User: What surface does the binder cover on this target, a Hint domain-containing protein from a Leisingera species? The binder is a 64-residue minibinder.

Target: MVLTSSGEAVPVLHVIERQVPALGSFAPVRLRAPYFGLQRDIHVAPFQRLVLSGSEVEYLFGQPAVLVPAGNLLGTGTALPGAPGSSPLITYCQAVLPDHEPLLAAGAMTESLFLGRLRRDPQRLAASLLAPLGAAALPQHRQPKFPVLRAFDAAVLAERRTA

Starting binder: SRQAEIARTVAEIDAAVARIEEEEGDDAPAILPLPQVVAGSREVKGTGDPELDRLLQELYRLLQ

In silico complex, binder last:
Amino acid sequence: MVLTSSGEAVPVLHVIERQVPALGSFAPVRLRAPYFGLQRDIHVAPFQRLVLSGSEVEYLFGQPAVLVPAGNLLGTGTALPGAPGSSPLITYCQAVLPDHEPLLAAGAMTESLFLGRLRRDPQRLAASLLAPLGAAALPQHRQPKFPVLRAFDAAVLAERRTA
Amino acid sequence: SRQAEIARTVAEIDAAVARIEEEEGDDAPAILPLPQVVAGSREVKGTGDPELDRLLQELYRLLQ
């Protein structure tokens, strides 16, 4: 069971752990407190999306919230490259929930694993780490509720948050 | 050298990730976070791109 952004406890259907090279596009990103609601700095994968909301999001993008990949925040004041570890490999963890809902990580709203087209593509699913779980055990995640910001728009939002 | 091969493979991986992000849009995180290098194996398990999976397997081999 994990706590969602609404404070509800929901079951964690699966925890997916992945060991990848901590290099290039998979190198960790350090997100800086106090940005994004963070109570302390955290390290996340570059593909980990934050759920950002508020009046500036509504104003800039016409949406109640947006999804922002952590890697798209590098080069702003809100995120830094993570410090090198002693291992060339790093393990990232993500939760699969019954619905595609945000989770709190140190106060920041982070996206739970979105199954997307993978859930609807039997060949890709069969080739994936999810194959042993079976399609019947996987929830339906049709599409993200909110648009994903590209790097330019993510930088614009980050600049306003650090101003 | 081995370090040069690693750098080249990382650059190819970065290009493949950028391509997947452009092609898959909102679905890219479901693809990108799933690849895993299986320790002691020549296989990479993932739902991403076959090219990305091959490159990750090559990088893992170079890092052993």

Expert: It covers a largely nonpolar patch formed by the target's Pro21, Leu23, Phe26 and Phe47, and reaches the charged Arg117 and Arg124. All structures and effects on binding here are a model's predictions, not measurements.

User: Take the starting binder as the current lead. If it acquires D26E and V37N, which way does binding move?

Expert: Probably nowhere. The binder's longer loop residue Glu26 keeps the target's Val148 and adds Pro144 and a backbone hydrogen bond to Arg49. The binder's Asn37 loses a marginal contact with the target's Gln19.

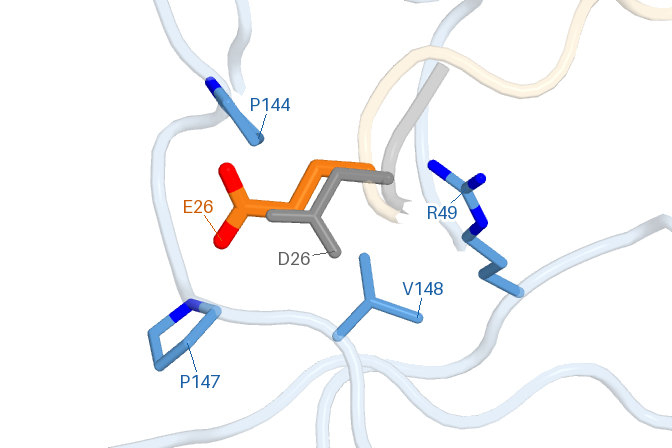
D26E beside the target's Arg49, Pro144 and Val148, with the old side chain gray, the new one orange and target residues blue. The close-ups each come from a single predicted structure, whose polar contacts are dashed; the description keeps to bonds found in a majority of the models.

User: L32H with L63A would impair recognition. True?

Expert: True, as predicted. In the third helix, the binder's Leu63 lies against the target's Pro21, Leu23 and Pro88, while Leu32 only grazes the target's Phe26. The variant cannot be placed reliably, so its contacts are unknown.

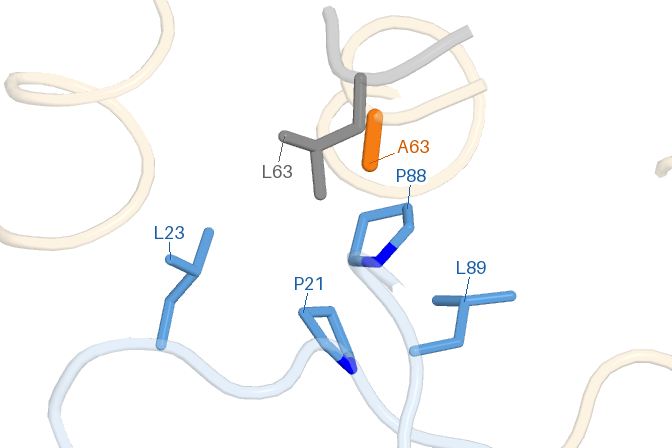
L63A near the target's Pro21, Leu23 and Pro88.

User: How do I6V and L63A affect the bound state?

Expert: It is predicted to be destabilised, again with no dependable placement. The binder's Ile6 only brushes the target's Leu23. The shared L63A is the natural suspect, since alanine covers less nonpolar surface, but it is never tried alone.

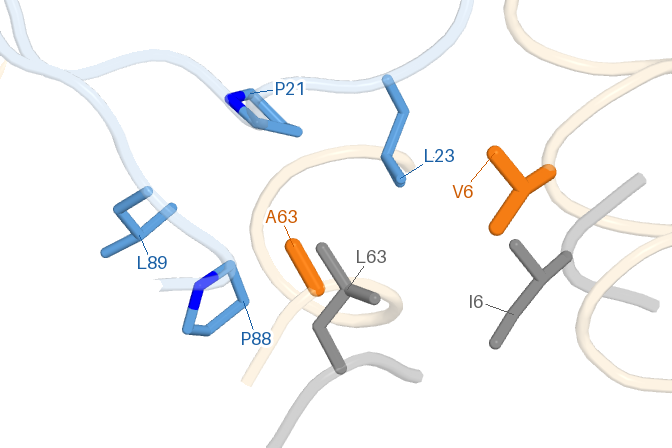
L63A and I6V, with the target's Pro21, Leu23 and Pro88.

User: Is the effect of D14F, K45V and Y60L positive, negative or null?

Expert: Strongly negative in the prediction, and the binding mode becomes uncertain. Phenylalanine cannot make the hydrogen bonds from the binder's Asp14 to the target's Ser25. The binder's Tyr60, resting on the target's Leu89, and the peripheral Lys45 also change, so the cause is unresolved.

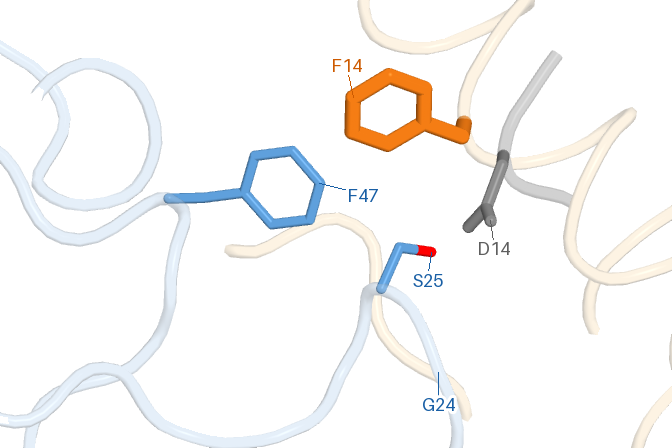
D14F beside the target's Gly24 and Ser25.

User: Rate D26E with G48R: helps, hurts or neutral?

Expert: Neutral, as modelled. The binder's Glu26 again reaches the target's Arg49 and Pro144. Its Arg48 hydrogen-bonds to the backbone of the target's Gln123 but sits near Arg124, where repulsion may offset the gain.

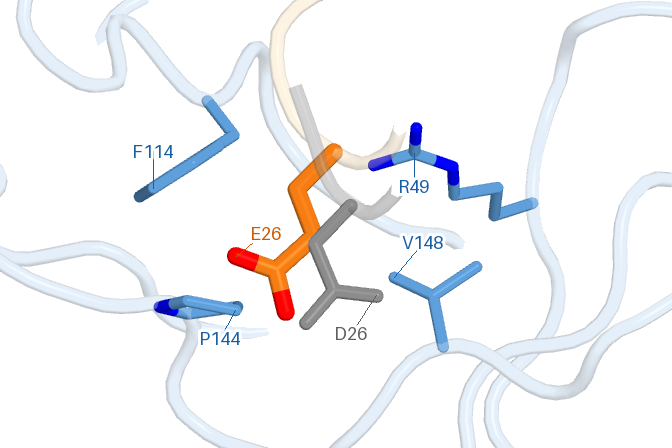
D26E among the target's Arg49, Phe114, Pro144 and Val148.

User: Do I13M and P33Q reduce affinity?

Expert: No, predicted affinity rises greatly, making this the current lead. The binder's Met13 contacts the target's Phe26 as isoleucine does. In the second helix, Gln33 keeps proline's contact with the target's Phe47 and adds hydrogen bonds to Gln94 and, through its backbone, Arg18. Glutamine's reach and polar groups plausibly suit this mixed surface.

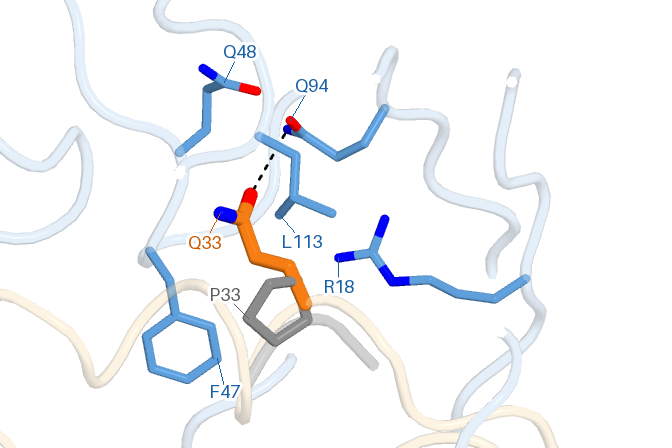
P33Q with the target's Arg18, Phe47 and Gln94.

User: If that lead acquires M13I, L34E and D49N, where does binding go?

Expert: Downward, most likely. The binder's Leu34 sits against the target's Ile16 and Leu130, nonpolar neighbours that charged Glu34 abandons. The binder's Asn49 loses the salt bridge to the target's Arg124, while Ile13 retains the target's Phe26. Either loss could matter.

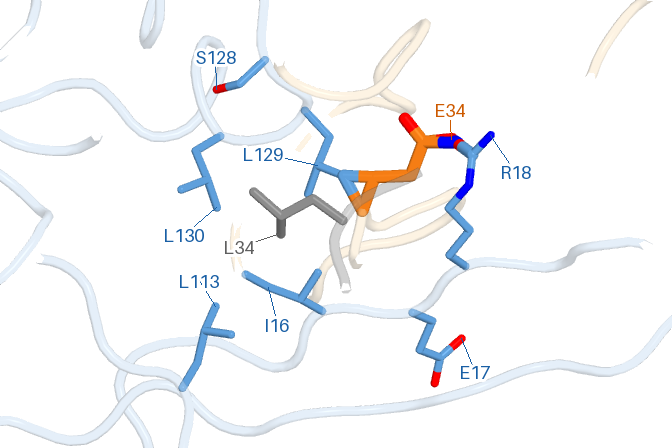
L34E near the target's Ile16, Arg18 and Leu130.

User: M13I with E21Q would impair recognition. True?

Expert: Not true; predicted recognition holds steady. The binder's position 13 still meets the target's Phe26, and position 21 still skims Phe47. Since methionine seems dispensable, P33Q probably accounts for the earlier gain.

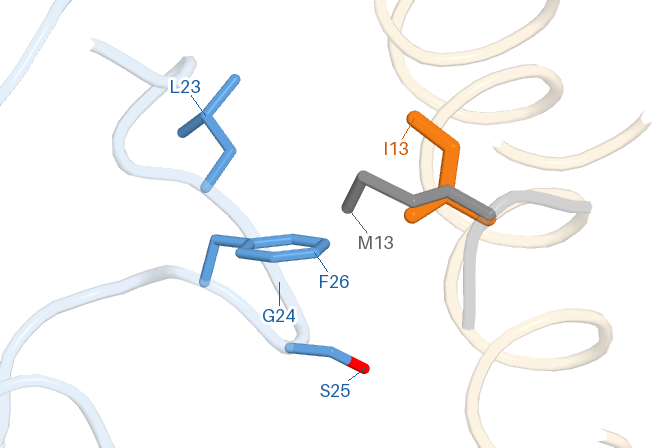
M13I beside the target's Phe26.

User: What do L34Q, D49L and L63F do to the bound state?

Expert: They destabilise it in the model. The binder's Gln34 trades the target's Ile16 and Leu130 for Leu118, Ser128 and a hydrogen bond to the Leu129 backbone. The binder's Leu49 cannot form the salt bridge, and its Phe63 loses the target's Pro21. No single change can be blamed.

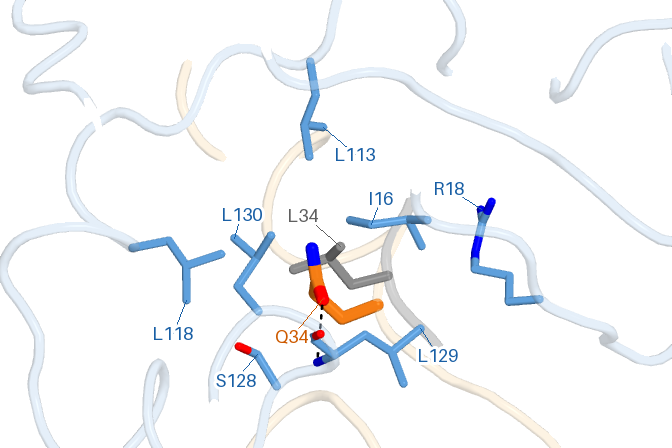
L34Q among the target's Ile16, Leu118, Leu129 and Leu130.

User: Are Q3A and G48Y positive, negative or null for affinity?

Expert: Positive, by prediction, and they join the current lead. The binder's position 3 makes no lasting contact either way. Where glycine hardly reaches the target, Tyr48 lies against its Leu118, Arg124 and Ser128, hydrogen-bonding to Ser128 and the Arg124 backbone. A ring with a hydroxyl seems suited to this partly polar patch, though it is not tested alone.

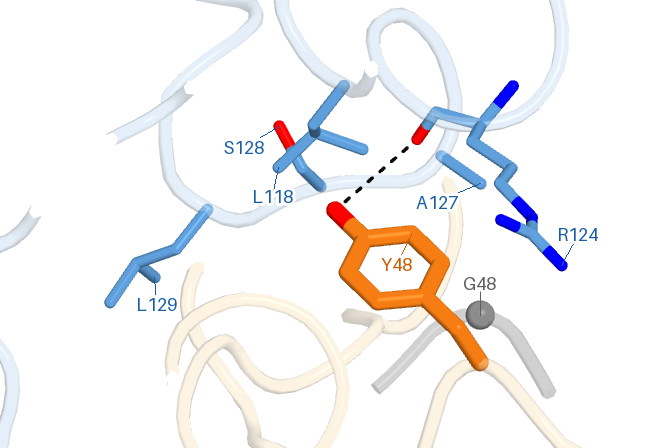
G48Y with the target's Leu118, Arg124 and Ser128.

User: How would you rate M13Y with L59F?

Expert: The pair is expected to hurt badly. The binder's Tyr13 adds the target's Pro21 to its Phe26 contact, and Phe59 adds Leu89, but the binder's Leu63 loses the target's Pro21 and Leu23. The larger rings may crowd this patch.

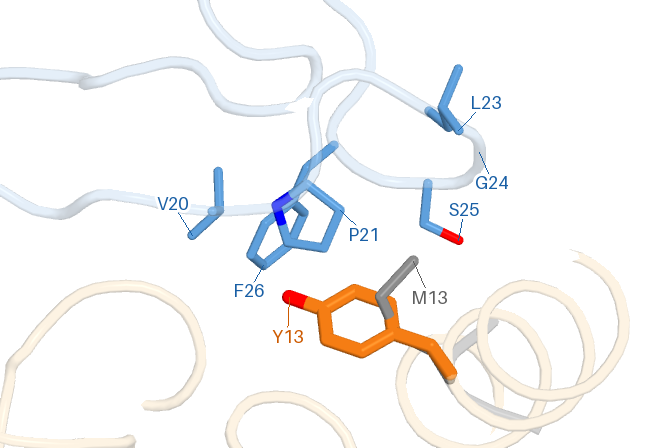
M13Y near the target's Pro21 and Phe26.

User: Do D27E and L63W reduce affinity?

Expert: Yes, predicted affinity falls. The binder's Glu27 preserves the salt bridge to the target's Arg117 and adds Phe114. Its Trp63 loses the target's Pro21, as phenylalanine does, which suggests leucine fits better.

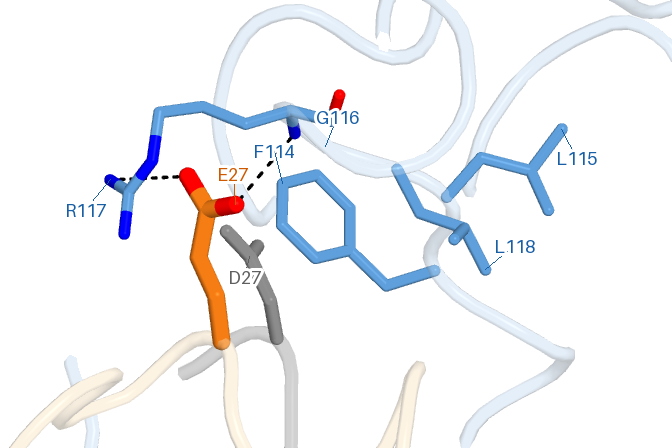
D27E beside the target's Phe114 and Arg117.

User: Where would Q36A and G46Y move binding?

Expert: It probably stays flat. The binder's Tyr46 keeps its backbone hydrogen bond to the target's Arg18 and adds packing there and on Val20. Meanwhile Ala36 loosens from the target's Ala127, and the binder's Tyr60 loses contacts, perhaps cancelling the benefit.

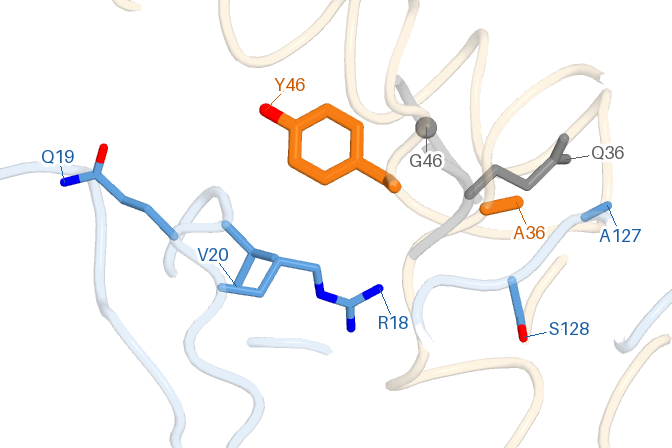
G46Y and Q36A near the target's Arg18, Val20 and Ala127.

User: P35V, Q36A and V44T would impair recognition. True?

Expert: Not true; the model shows little difference. The binder's position 35 shifts its backbone hydrogen bond and packing from the target's Leu129 to Arg18, apparently an even trade. Its Ala36 leaves the target's Ala127, and Thr44 gives up only a faint contact.

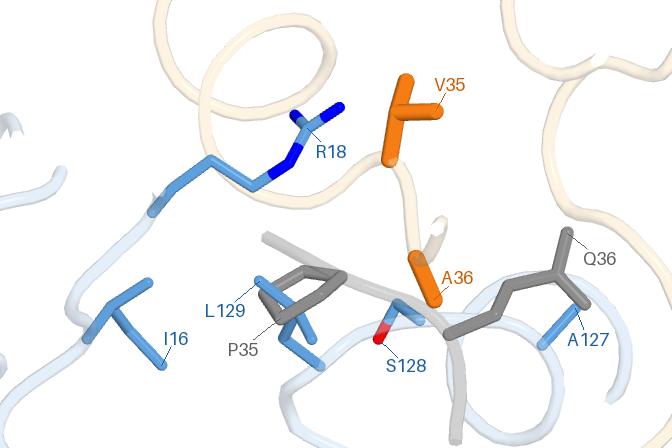
P35V and Q36A with the target's Arg18, Ala127 and Leu129.

User: How do M13I, P35A and Y48G affect the bound state?

Expert: They are predicted to stabilise it greatly, giving a new current lead. The binder's Ile13 keeps the target's Phe26, and Ala35 moves from the target's Leu129 onto Phe26 too. Gly48 surrenders tyrosine's contacts, but the binder's Lys45 and Gly46 now pair with the backbone of the target's Leu129. Since the other changes restore starting residues, replacing the rigid proline may let the loop reseat, though P35A is not isolated.

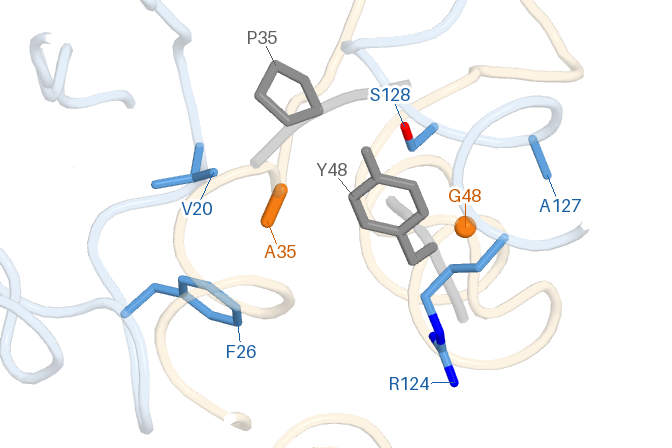
P35A and Y48G, with the old binder overlaid on the new pose, near the target's Phe26, Arg124 and Ser128.

User: Are A35D, Q36S and K45R positive, negative or null?

Expert: Strongly negative, as computed. The binder's Asp35 leaves the target's Phe26 for a backbone hydrogen bond to Arg18, while Ser36 loses its Arg18 contact. The binder's Arg45 keeps lysine's charge but loses the hydrogen bonds to the target's Ala126 and Leu129, so charge alone seems insufficient.

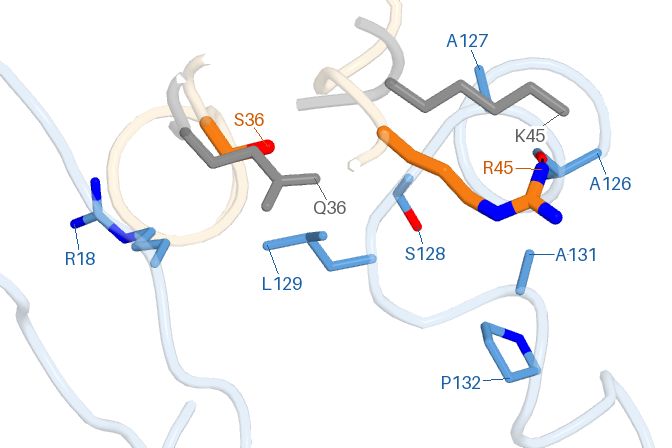
K45R and Q36S near the target's Arg18, Ala126 and Leu129.

User: Does D26E with A35I help, hurt or do neither?

Expert: It hurts severely in the prediction. The binder's Glu26 just adds the target's Pro144, and appears in neutral steps earlier, so suspicion falls on Ile35. That residue hardly meets the target's Phe26, and the binder's Lys45 loses its hold on the target's Ala126 to Ser128. Valine's earlier tolerance comes in a different loop arrangement; this one may need something smaller.

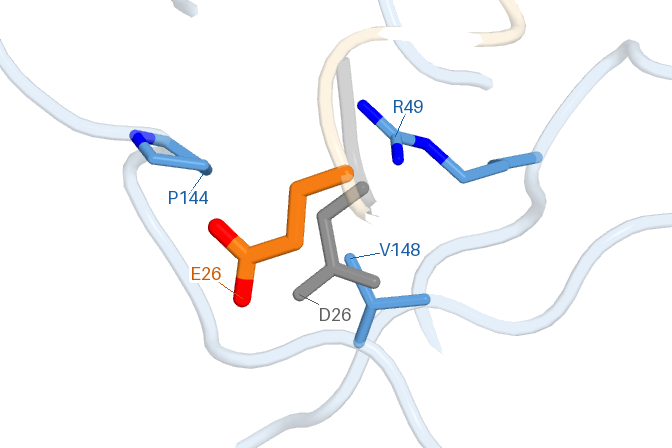
D26E with the target's Arg49, Pro144 and Val148.

User: Do G46M and D53Y reduce affinity?

Expert: Yes, predicted affinity drops sharply. The binder's Met46 loses glycine's backbone pairing with the target's Leu129, and neighbouring Lys45 loses contacts too. The binder's Tyr53 makes no steady contact, where aspartate skims the target's Ala127. Glycine may matter in this arrangement, although the previous lead tolerates tyrosine at 46.

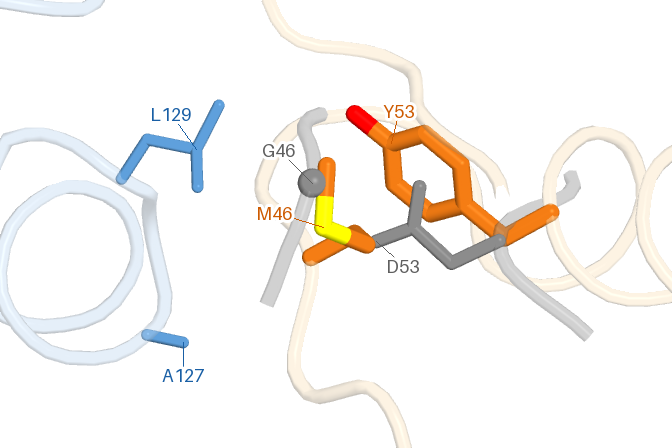
G46M and D53Y near the target's Ala127 and Leu129.

User: If the lead acquires K45F and Y60F, where does binding go?

Expert: Far downward, most likely. The binder's Phe60 still rests on the target's Leu89, but Phe45 loses lysine's hydrogen bonds and only grazes the target's Ala126 to Leu129. That loop contact is the likelier cause.

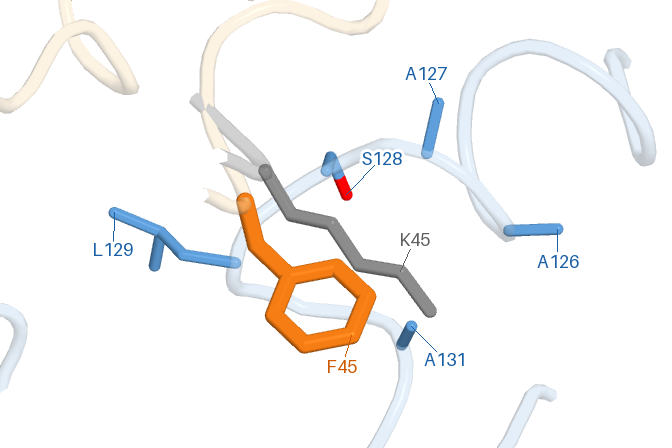
K45F beside the target's Ala126, Ala127, Ser128 and Leu129.

User: Which design comes out best, and what does this target want?

Expert: The best carries Q3A, P33Q and P35A, and is predicted to bind far better than the start, with a confidently modelled interface.

Final binder: SRAAEIARTVAEIDAAVARIEEEEGDDAPAILQLAQVVAGSREVKGTGDPELDRLLQELYRLLQ

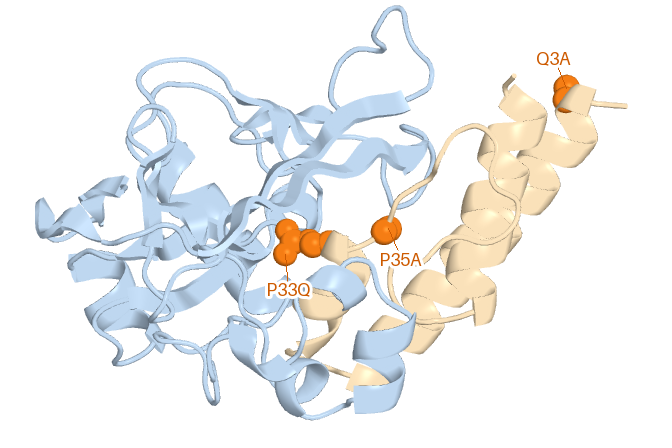
The final complex, with the target pale blue, the binder pale orange and side chains that differ from the start as orange spheres.

The predictions favor medium-sized nonpolar side chains at binder positions 10, 13, 17, 56, 59 and 63, covering the target's Pro21, Leu23 and Phe26, and leucine at 34 against its Leu130. The binder's Asp14 bonds to the target's Ser25, while its Glu24 and Asp27 pair with the target's Arg117.

They also favor glutamine at binder position 33, reaching the target's Gln94, and alanine at 35, together with Lys45 and Gly46 along the backbone of the target's Leu129. Judging from combined changes, they disfavor shrinking or enlarging the binder's Leu63, adding rings at 13 and 59, making 34 polar, and disturbing 35, 45 or 46 once that loop is seated.